Interviewer: The target is the phosphocarrier protein HPr from Eubacterium: MKSFKHNIKDELGLHARPASVLATEAKKYSSKITVTANDKTVDGASMIGLMTMALKHGQEITINIEGDDEDNAYAGLQALCQESV

The starting antibody Fv is: VH: EVQLQESGPSLVKPSQTLSLTCSVTGDSDGNEAVSWIRKFPGNKLEYMGYIFYGGYTNYHPSLKSRISITRDTSKNQYYLQLNSVTTEDTATYYCASALLEVWGAGTTVTVSS VL: DIVLTQSPATLSVTPGDSVSLSCRASQSIKSNLHWYQQKSHESPRLLIKYASTLVSGIPSRFSGSGSGTDFTLSINSVETEDFGMYFCQQNYDVHLTFGGGTKLEIK

Here is the predicted structure of the unmutated complex.
Amino acid sequence: MKSFKHNIKDELGLHARPASVLATEAKKYSSKITVTANDKTVDGASMIGLMTMALKHGQEITINIEGDDEDNAYAGLQALCQESV
Amino acid sequence: EVQLQESGPSLVKPSQTLSLTCSVTGDSDGNEAVSWIRKFPGNKLEYMGYIFYGGYTNYHPSLKSRISITRDTSKNQYYLQLNSVTTEDTATYYCASALLEVWGAGTTVTVSS
Amino acid sequence: DIVLTQSPATLSVTPGDSVSLSCRASQSIKSNLHWYQQKSHESPRLLIKYASTLVSGIPSRFSGSGSGTDFTLSINSVETEDFGMYFCQQNYDVHLTFGGGTKLEIK
């Protein structure tokens, strides 16, 4: 199991574009990837789930990763979040 | 708590546009998103599409040419339009929260001459 | 679209029986499978979210399991209020889909 925290960079929060980017990356991995914020946890591969969290600029999320490819997923998601989320 | 209620005509003629309203009450912090679902005779459910607070919409591909989902945030209302209806559009129509956790009571629409 | 295939189409049981309902996805949806109950003249009611998470207020005799493509809803000791339709639903894809349903009826 691997986990990291990230603060939403996008000025409009986790709207359709960054939600789509995050979900698309999460779908590349077989690992279970979840996003937790505001006492809610959703599957990181679900764009609609991510959008329902209604996260704003600067809010902290926790990304949890567990599975056979968790090391690759951790590296990929962390880089993606720093670049685009 | 969030509550949803559908309203609109119960009878629509073929080739006309079906127009329904979803009224949302309760705890609304501007994060609400609404989904439209219909249940056909014979208990088949079809997810039609959704709209999010920024106006982002996504529609089922089979309906994409005929469907429009819009909203009026000042009234906390969401609208479904389905153009060029046929008898195959006869169904009970529901609005629900985006993850389908809270559902309206549903409104039955018959498409008939 | 991701197709969800539910089986059996109808399940006839006596109150007190334990039952399992199957939902199979046409591709992996990880754990993005949700279960609903719909009784006559009512709106659907969410029972289980994300394959196995019991929704608050739902009796503990309901449980869900599975991941990937194969999912099960289990009812331990069916009660008379449990008869009705059961649907699975996925939100893994942007185009959400439902299964065809299983009717749980009294024998």
């Amino acid at each position: 199991m691997k986990s990291f925290k990230h603060n939403i960079k996008d000025e409009l929060g986790l709207h359709a574009r960054p939600a789509s980017v995050l979900a698309t990356e999460a779908k590349k991995y077989s690992s279970k990837i979840t996003v937790t914020a505001n006492d809610k946890t959703v599957d990181g591969a679900s764009m609609i789930g991510l959008m329902t969290m209604a996260l704003k600029h600067g809010q902290e999320i926790t990304i949890n990763i567990e599975g056979d490819d968790e090391d690759n997923a951790y590296a990929g998601l962390q880089a993606l979040c720093q670049e685009s989320v | 708590e969030v509550q949803l209620q559908e309203s609109g005509p119960s009878l629509v003629k073929p080739s006309q546009t079906l127009s329904l309203t979803c009224s949302v009450t309760g705890d609304s912090d501007g994060n609400e998103a609404v989904s439209w679902i219909r249940k056909f005779p014979g208990n088949k459910l079809e997810y039609m599409g959704y709209i999010f607070y920024g106006g982002y919409t996504n529609y089922h591909p089979s309906l994409k040419s005929r469907i429009s989902i819009t909203r009026d945030t000042s009234k906390n209302q969401y609208y479904l339009q389905l153009n060029s209806v046929t008898t195959e559009d006869t169904a009970t129509y529901y609005c629900a929260s985006a993850l389908l956790e809270v559902w309206g009571a549903g409104t039955t629409v018959t498409v008939s001459s | 679209d991701i197709v969800l295939t539910q089986s059996p189409a109808t399940l006839s049981v006596t109150p007190g029986d334990s039952v399992s309902l199957s939902c199979r996805a046409s591709q992996s949806i990880k754990s993005n499978l949700h279960w609903y109950q719909q009784k006559s003249h009512e709106s659907p009611r969410l029972l289980i979210k994300y394959a196995s998470t019991l929704v608050s207020g739902i009796p503990s005799r309901f449980s869900g399991s599975g991941s990937g493509t194969d999912f099960t809803l289990s009812i331990n000791s069916v009660e008379t209020e449990d008869f009705g339709m059961y649907f699975c639903q996925q939100n893994y894809d942007v185009h959400l889909t439902f299964g065809g349903g299983t009717k749980l009826e009294i024998k």

Designer: All structures and binding changes here are computed predictions, and none has been confirmed by measurement.

Interviewer: Numbering runs sequentially along each chain, with H: for heavy, L: for light and no prefix for the target. H:Tyr53, in CDR-H2, has no steady target contact. How would you characterise the impact of H:Tyr53→His on the bound state?

Designer: It is predicted to be stabilised, making this variant the current lead. Histidine makes no steady contact either, so the contacts don't explain the gain.

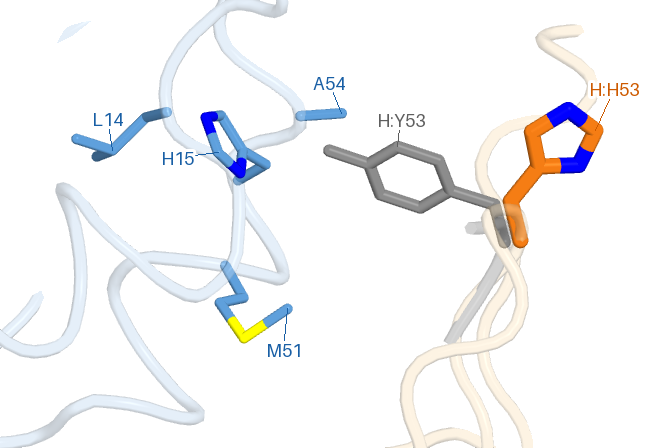
H:Tyr53→His near Met51 and Ala54, with the old side chain gray, the new one orange and target residues blue. In every panel, a dashed line is a polar contact in that particular model; only those that persist from model to model count as bonds in the text.

Interviewer: Explain what H:Leu99→Thr does to binding. The leucine, in CDR-H3, rests against Ile48, Gly49 and Thr52.

Designer: It greatly impairs predicted binding. Threonine keeps only Thr52, although L:Tyr50 picks up Asp43. The shorter, more polar side chain probably leaves this helical patch poorly covered.

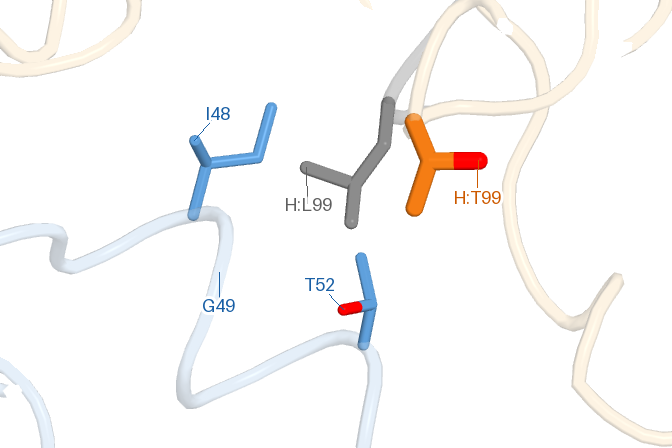
H:Leu99→Thr with Ile48, Gly49 and Thr52.

Interviewer: L:Asn32, in CDR-L1, touches and hydrogen-bonds to Asp43. Does L:Asn32→Leu weaken the interaction?

Designer: No, the modelled interaction tightens, and this becomes the current lead. Leucine lies across Asp43, Ala45 and Ser46. L:Tyr50 gains Asp43 and L:Asn91 gains a hydrogen bond to Ser46, while L:Tyr92 loses Ala45. Broader packing seems to outweigh the lost hydrogen bond.

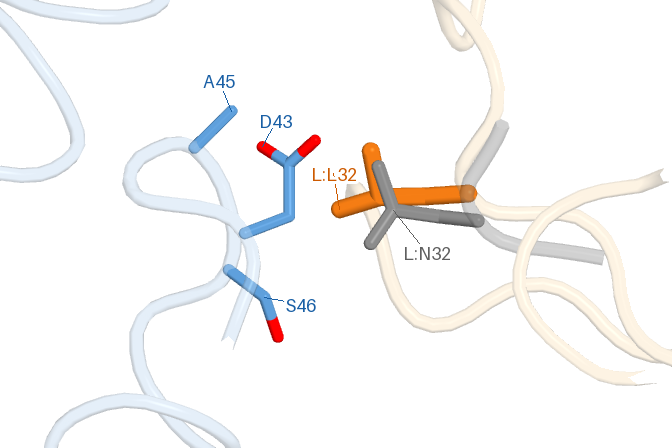
L:Asn32→Leu with Asp43, Ala45 and Ser46.

Interviewer: H:Phe52, in CDR-H2, covers Ile48, Met51 and Thr52. H:Leu99 meets Ile48 and Thr52, and L:Leu96, in CDR-L3, meets Ile48. True or false: combining H:Phe52→Ala, H:Leu99→Pro and L:Leu96→Ile strengthens binding.

Designer: False; predicted binding gets much weaker. Alanine keeps only Met51 and proline only Thr52, while isoleucine holds Ile48 and L:Tyr50 bonds to the Asp43 backbone. Uncovering Ile48 probably hurts, but no single change can be blamed.

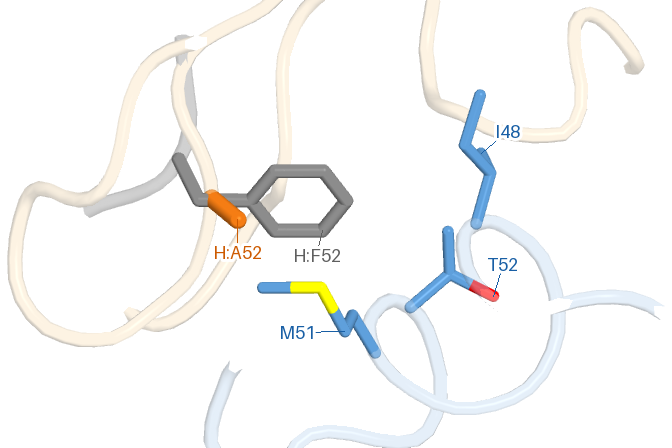
H:Phe52→Ala with Ile48, Met51 and Thr52.

Interviewer: Evaluate L:Leu32→Gln against the current lead, whose leucine spans Asp43, Ala45 and Ser46.

Designer: It is expected to underperform badly. Glutamine touches Asp43 and hydrogen-bonds to Ser46 but loses Ala45. L:Tyr50 lets go of Asp43, and L:Asn91 loses a bond to Ser46. Again, nonpolar packing appears more valuable here than a hydrogen bond.

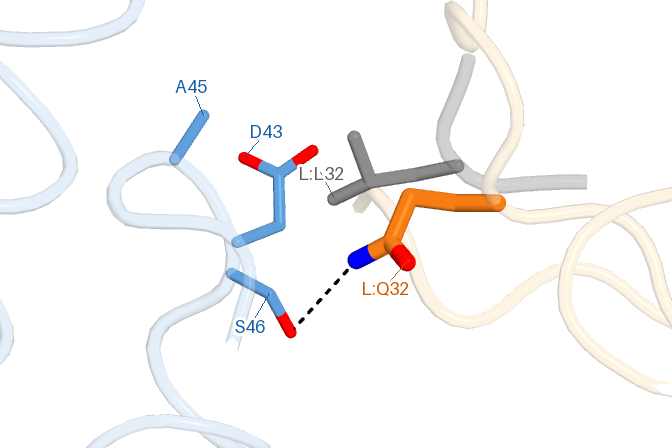
L:Leu32→Gln with Asp43, Ala45 and Ser46.

Interviewer: How does H:Phe52→Trp affect the bound state, given that phenylalanine sits on Ile48, Met51 and Thr52?

Designer: It is strongly destabilised in the prediction. Tryptophan touches Met51 and hydrogen-bonds to its backbone, and H:Leu99 gains Gly49, but the ring loses Ile48 and Thr52. It is probably too bulky to settle where phenylalanine does.

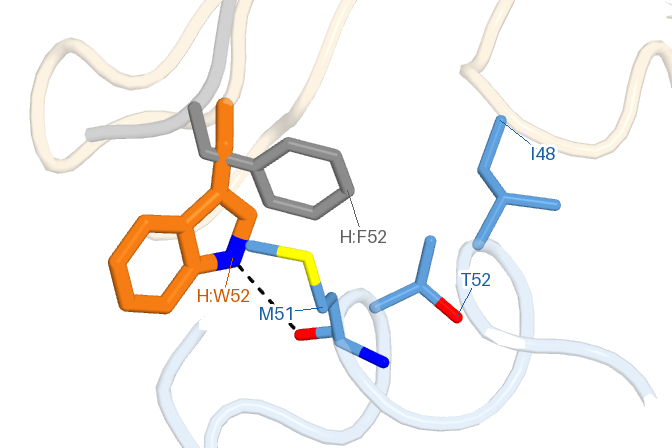
H:Phe52→Trp with Ile48, Met51 and Thr52.

Interviewer: Beside that phenylalanine, H:Tyr56 contacts Ala16, Met47 and Met51. In CDR-L1, L:Lys30 hydrogen-bonds to the backbone of Ala26, Tyr29 and Ser31. Explain what H:Phe52→Tyr, H:Tyr56→Leu and L:Lys30→His do together.

Designer: They severely impair predicted binding. The variant has no reliable placement on the target, so I can't describe new contacts or apportion the loss.

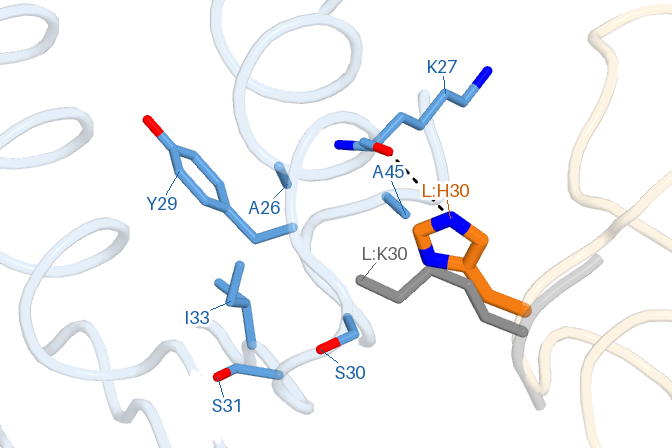
L:Lys30→His with Ala26, Tyr29 and Ser31.

Interviewer: Take H:Leu99→Asp, L:Leu32→Ile and L:Leu96→Val. The first leucine touches Ile48 and Thr52, the second Asp43, Ala45 and Ser46, and the third Ile48. Do these changes weaken the interaction?

Designer: No, the computed interaction is essentially unaffected, and the current lead stays. Aspartate loses Ile48, keeps Thr52 and forms a salt bridge with Lys40. Isoleucine preserves leucine's contacts, valine only grazes Ile48, and L:Tyr50 gains Val42. The salt bridge may offset the lost packing, though this variant can't isolate that.

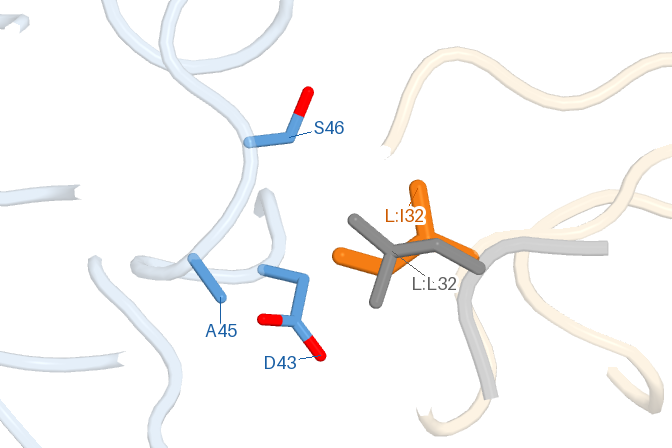
L:Leu32→Ile with Asp43, Ala45 and Ser46.

Interviewer: True or false: H:Leu99→Tyr, replacing the leucine on Ile48 and Thr52, strengthens binding.

Designer: False; it is predicted to get far weaker. Tyrosine meets Gly49 and Thr52 but misses Ile48, probably because a flat ring fits there less well than a branched side chain.

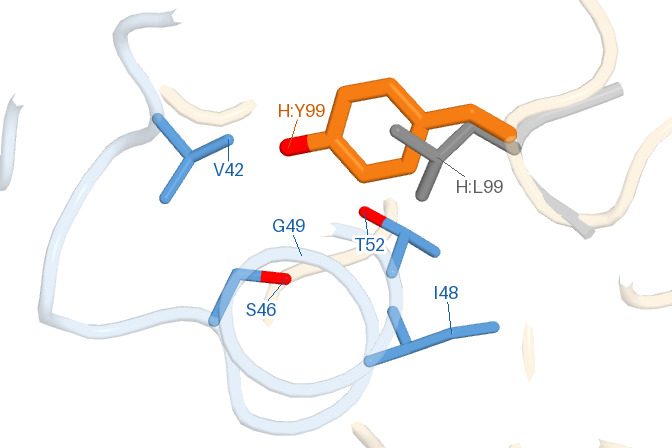
H:Leu99→Tyr with Ile48, Gly49 and Thr52.

Interviewer: How does H:Leu99→Trp compare with the current lead and those same leucine contacts?

Designer: The prediction puts it far behind. Tryptophan reaches Val42, Gly49 and Thr52 and hydrogen-bonds to Thr52, while L:Tyr50 bonds to the Asp43 backbone. Ile48 is lost again, and these additions apparently don't compensate.

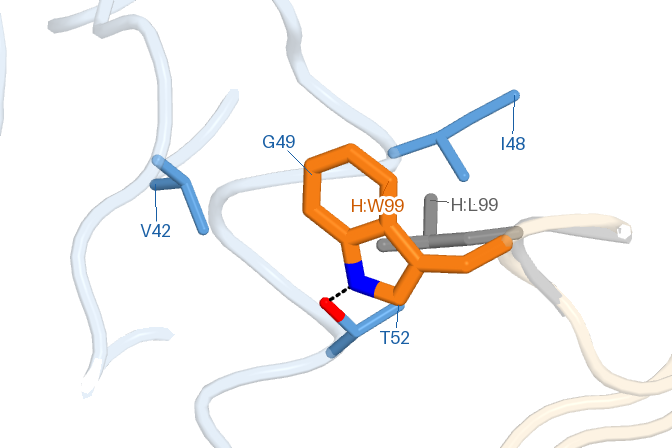
H:Leu99→Trp with Val42, Ile48, Gly49 and Thr52.

Interviewer: H:Tyr56 lies against Ala16, Met47 and Met51, H:Ala98 in CDR-H3 touches Ile48, and L:Asn91 in CDR-L3 bonds to Ser46 through backbone and side chain. How would you characterise the bound state with H:Tyr56→Ile, H:Ala98→Phe and L:Asn91→Thr?

Designer: It is predicted to be heavily destabilised, with no dependable binding position. Phenylalanine might crowd Ile48, but any of these changes could be responsible.

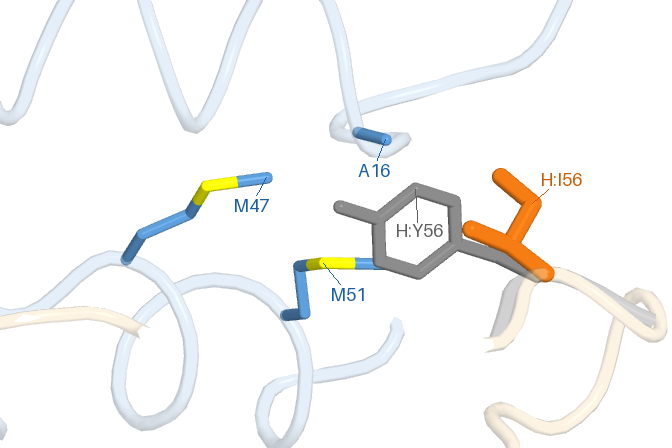
H:Tyr56→Ile, laid onto the earlier design's pose, with Ala16, Met47 and Met51.

Interviewer: In CDR-H2, H:Tyr50 touches Ile48 and H:Asn58 has no steady contact, while L:Asn91 bonds to Ser46. Explain what H:Tyr50→Val, H:Asn58→Asp and L:Asn91→Glu do to binding.

Designer: They enhance predicted binding, and all three carry forward in the current lead. Glutamate hydrogen-bonds to Ser46 and presses against Ser46 and Ile48, while valine and aspartate make no steady contact. H:His53 gains Ala54 and H:Leu99 gains Gly49, but H:Tyr56 loses Met47. Glutamate's longer reach may help, though the credit belongs to the combination.

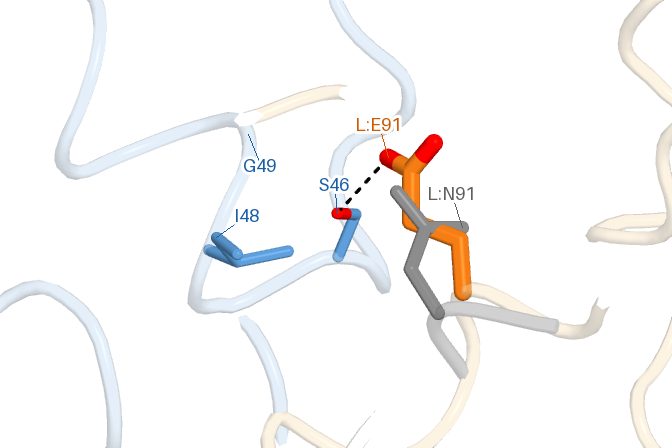
L:Asn91→Glu with Ser46, Ile48 and Gly49.

Interviewer: H:Phe52 still covers Ile48, Met51 and Thr52, L:Leu32 spans Asp43, Ala45 and Ser46, and L:Tyr50 in CDR-L2 touches Asp43. Do H:Phe52→Leu, L:Leu32→His and L:Tyr50→Phe together weaken the interaction?

Designer: Yes, the predicted interaction weakens sharply. The modelled arrangement is too uncertain to yield contacts that would explain why.

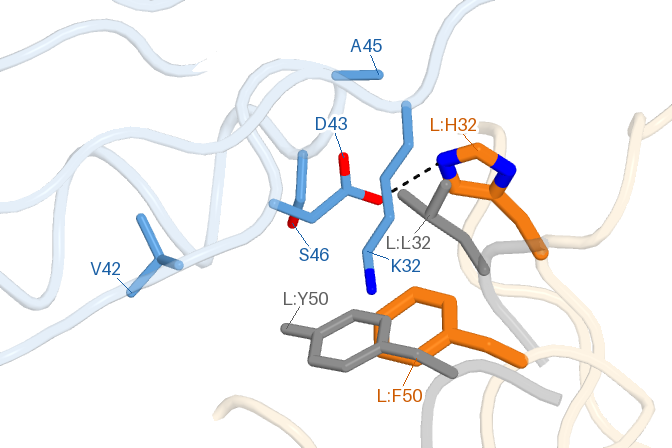
L:Leu32→His and L:Tyr50→Phe with Asp43, Ala45 and Ser46.

Interviewer: True or false: L:Lys30→Tyr strengthens binding. The lysine bonds to the backbone of Ala26, Tyr29 and Ser31.

Designer: False; computed binding gets much weaker. Tyrosine bonds only to the Lys27 backbone, L:Leu32 loses Ser46, and L:Tyr50 loses Asp43. Lysine's charged tip can serve several carbonyls at the end of a helix, which a hydroxyl probably cannot match.

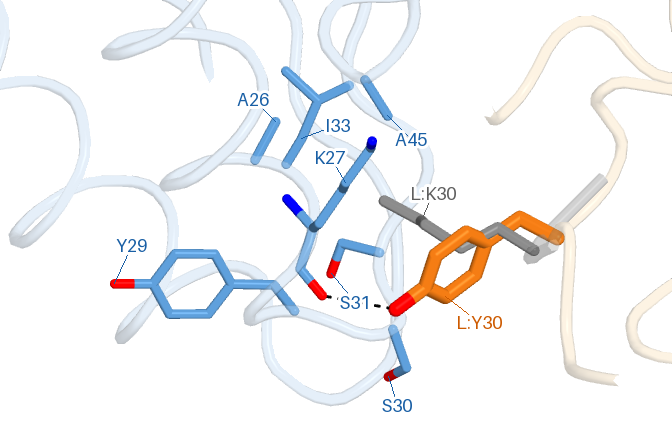
L:Lys30→Tyr with Ala26, Lys27, Tyr29 and Ser31.

Interviewer: Evaluate H:Leu99→Tyr, L:Leu32→Val and L:Tyr50→Trp together. Currently H:Leu99 covers Ile48, Gly49 and Thr52, L:Leu32 covers Asp43, Ala45 and Ser46, and L:Tyr50 touches Asp43.

Designer: The variant is expected to underperform the current lead. Tyrosine touches Val42 and Thr52, bonding to the latter, valine keeps only Asp43, and tryptophan spreads over Val42, Asp43 and Ser46. H:Glu32 gains Thr52, L:Glu91 bonds to the Gly49 backbone and L:Tyr92 regains Ala45, while H:His53 loses Ala54. The gains seemingly fail to replace the leucines' packing.

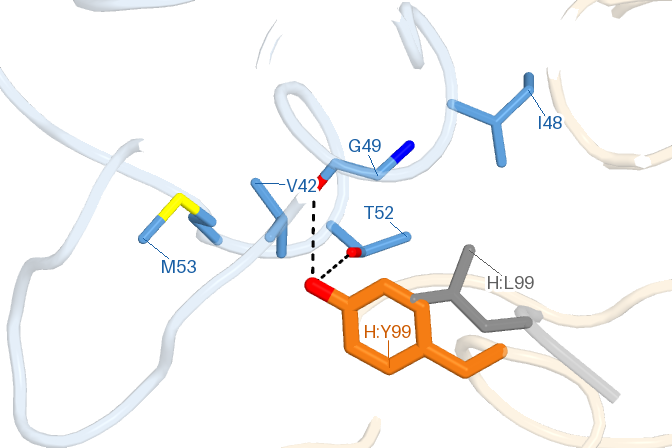
H:Leu99→Tyr with Val42, Ile48, Gly49 and Thr52.

Interviewer: L:Tyr92, in CDR-L3, leans on Lys27 and hydrogen-bonds to it through its own backbone. What is the impact of L:Tyr92→Arg on the bound state?

Designer: The modelled complex is destabilised. Arginine keeps both contacts but brings positive charge close to Lys27, so repulsion is the likely cost. L:Leu32 also loses Ser46.

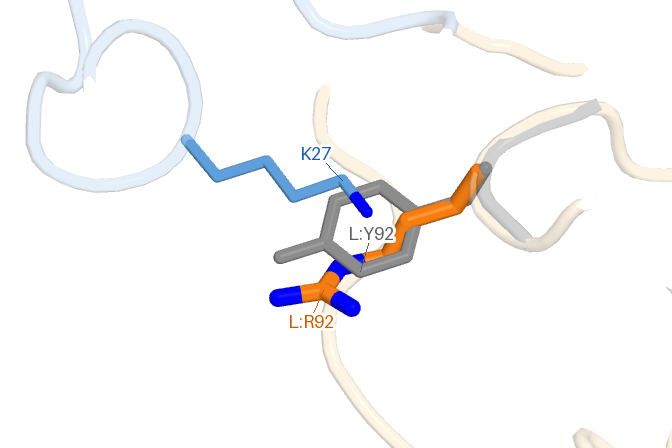
L:Tyr92→Arg with Lys27.

Interviewer: Explain what H:Phe52→Ile, H:Ala98→Gly and L:Leu32→Asp do to binding. Phenylalanine covers Ile48, Met51 and Thr52, alanine just brushes Ile48 and Thr52, and leucine spans Asp43, Ala45 and Ser46.

Designer: They are predicted to impair it greatly. Isoleucine keeps only Met51, glycine remains marginal, and aspartate touches only Asp43, a like charge. H:Ala33 gains Thr52. Lost packing and repulsion probably both contribute.

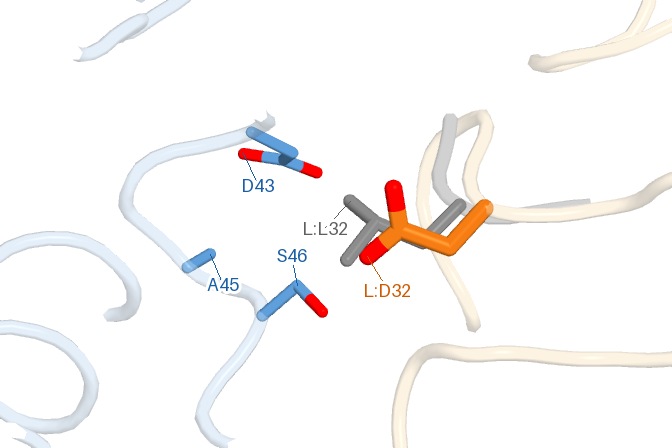
L:Leu32→Asp with Asp43, Ala45 and Ser46.

Interviewer: Which design comes out best overall?

Designer: The one carrying H:Tyr50→Val, H:Tyr53→His, H:Asn58→Asp, L:Asn32→Leu and L:Asn91→Glu. Its predicted binding is far better than the starting design's, and its interface is confidently modelled. Its sequence is: VH: EVQLQESGPSLVKPSQTLSLTCSVTGDSDGNEAVSWIRKFPGNKLEYMGVIFHGGYTDYHPSLKSRISITRDTSKNQYYLQLNSVTTEDTATYYCASALLEVWGAGTTVTVSS VL: DIVLTQSPATLSVTPGDSVSLSCRASQSIKSLLHWYQQKSHESPRLLIKYASTLVSGIPSRFSGSGSGTDFTLSINSVETEDFGMYFCQQEYDVHLTFGGGTKLEIK

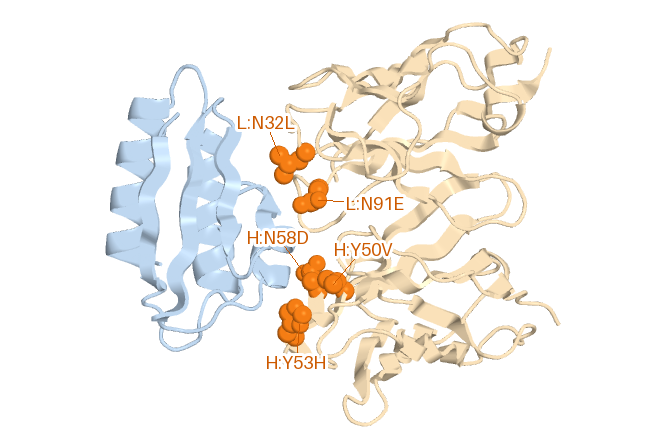
The whole final complex, with the target pale blue, the binder pale orange and side chains that differ from the start as orange spheres.

Interviewer: What does this target want from a binder?

Designer: The predictions favor close nonpolar cover of Ile48, Gly49, Met51 and Thr52, supplied by H:Phe52 and H:Leu99, with H:Tyr56 and L:Leu96 alongside. They favor a branched hydrophobic side chain like L:Leu32 across Asp43, Ala45 and Ser46, lysine at L:30 for the backbone carbonyls, and an uncharged residue like L:Tyr92 against Lys27. In the best design, L:Glu91 bonds to Ser46 while touching Ile48, and H:His53 touches Ala54 and bonds to the Thr52 backbone.

The predictions disfavor larger rings at H:52 and H:99, and like charges beside Lys27 or Asp43. Smaller side chains at those two heavy-chain positions also fare poorly, apart from aspartate at H:99, which breaks even in a combination where it reaches Lys40. They generally disfavor giving up well-fitted packing for an extra hydrogen bond.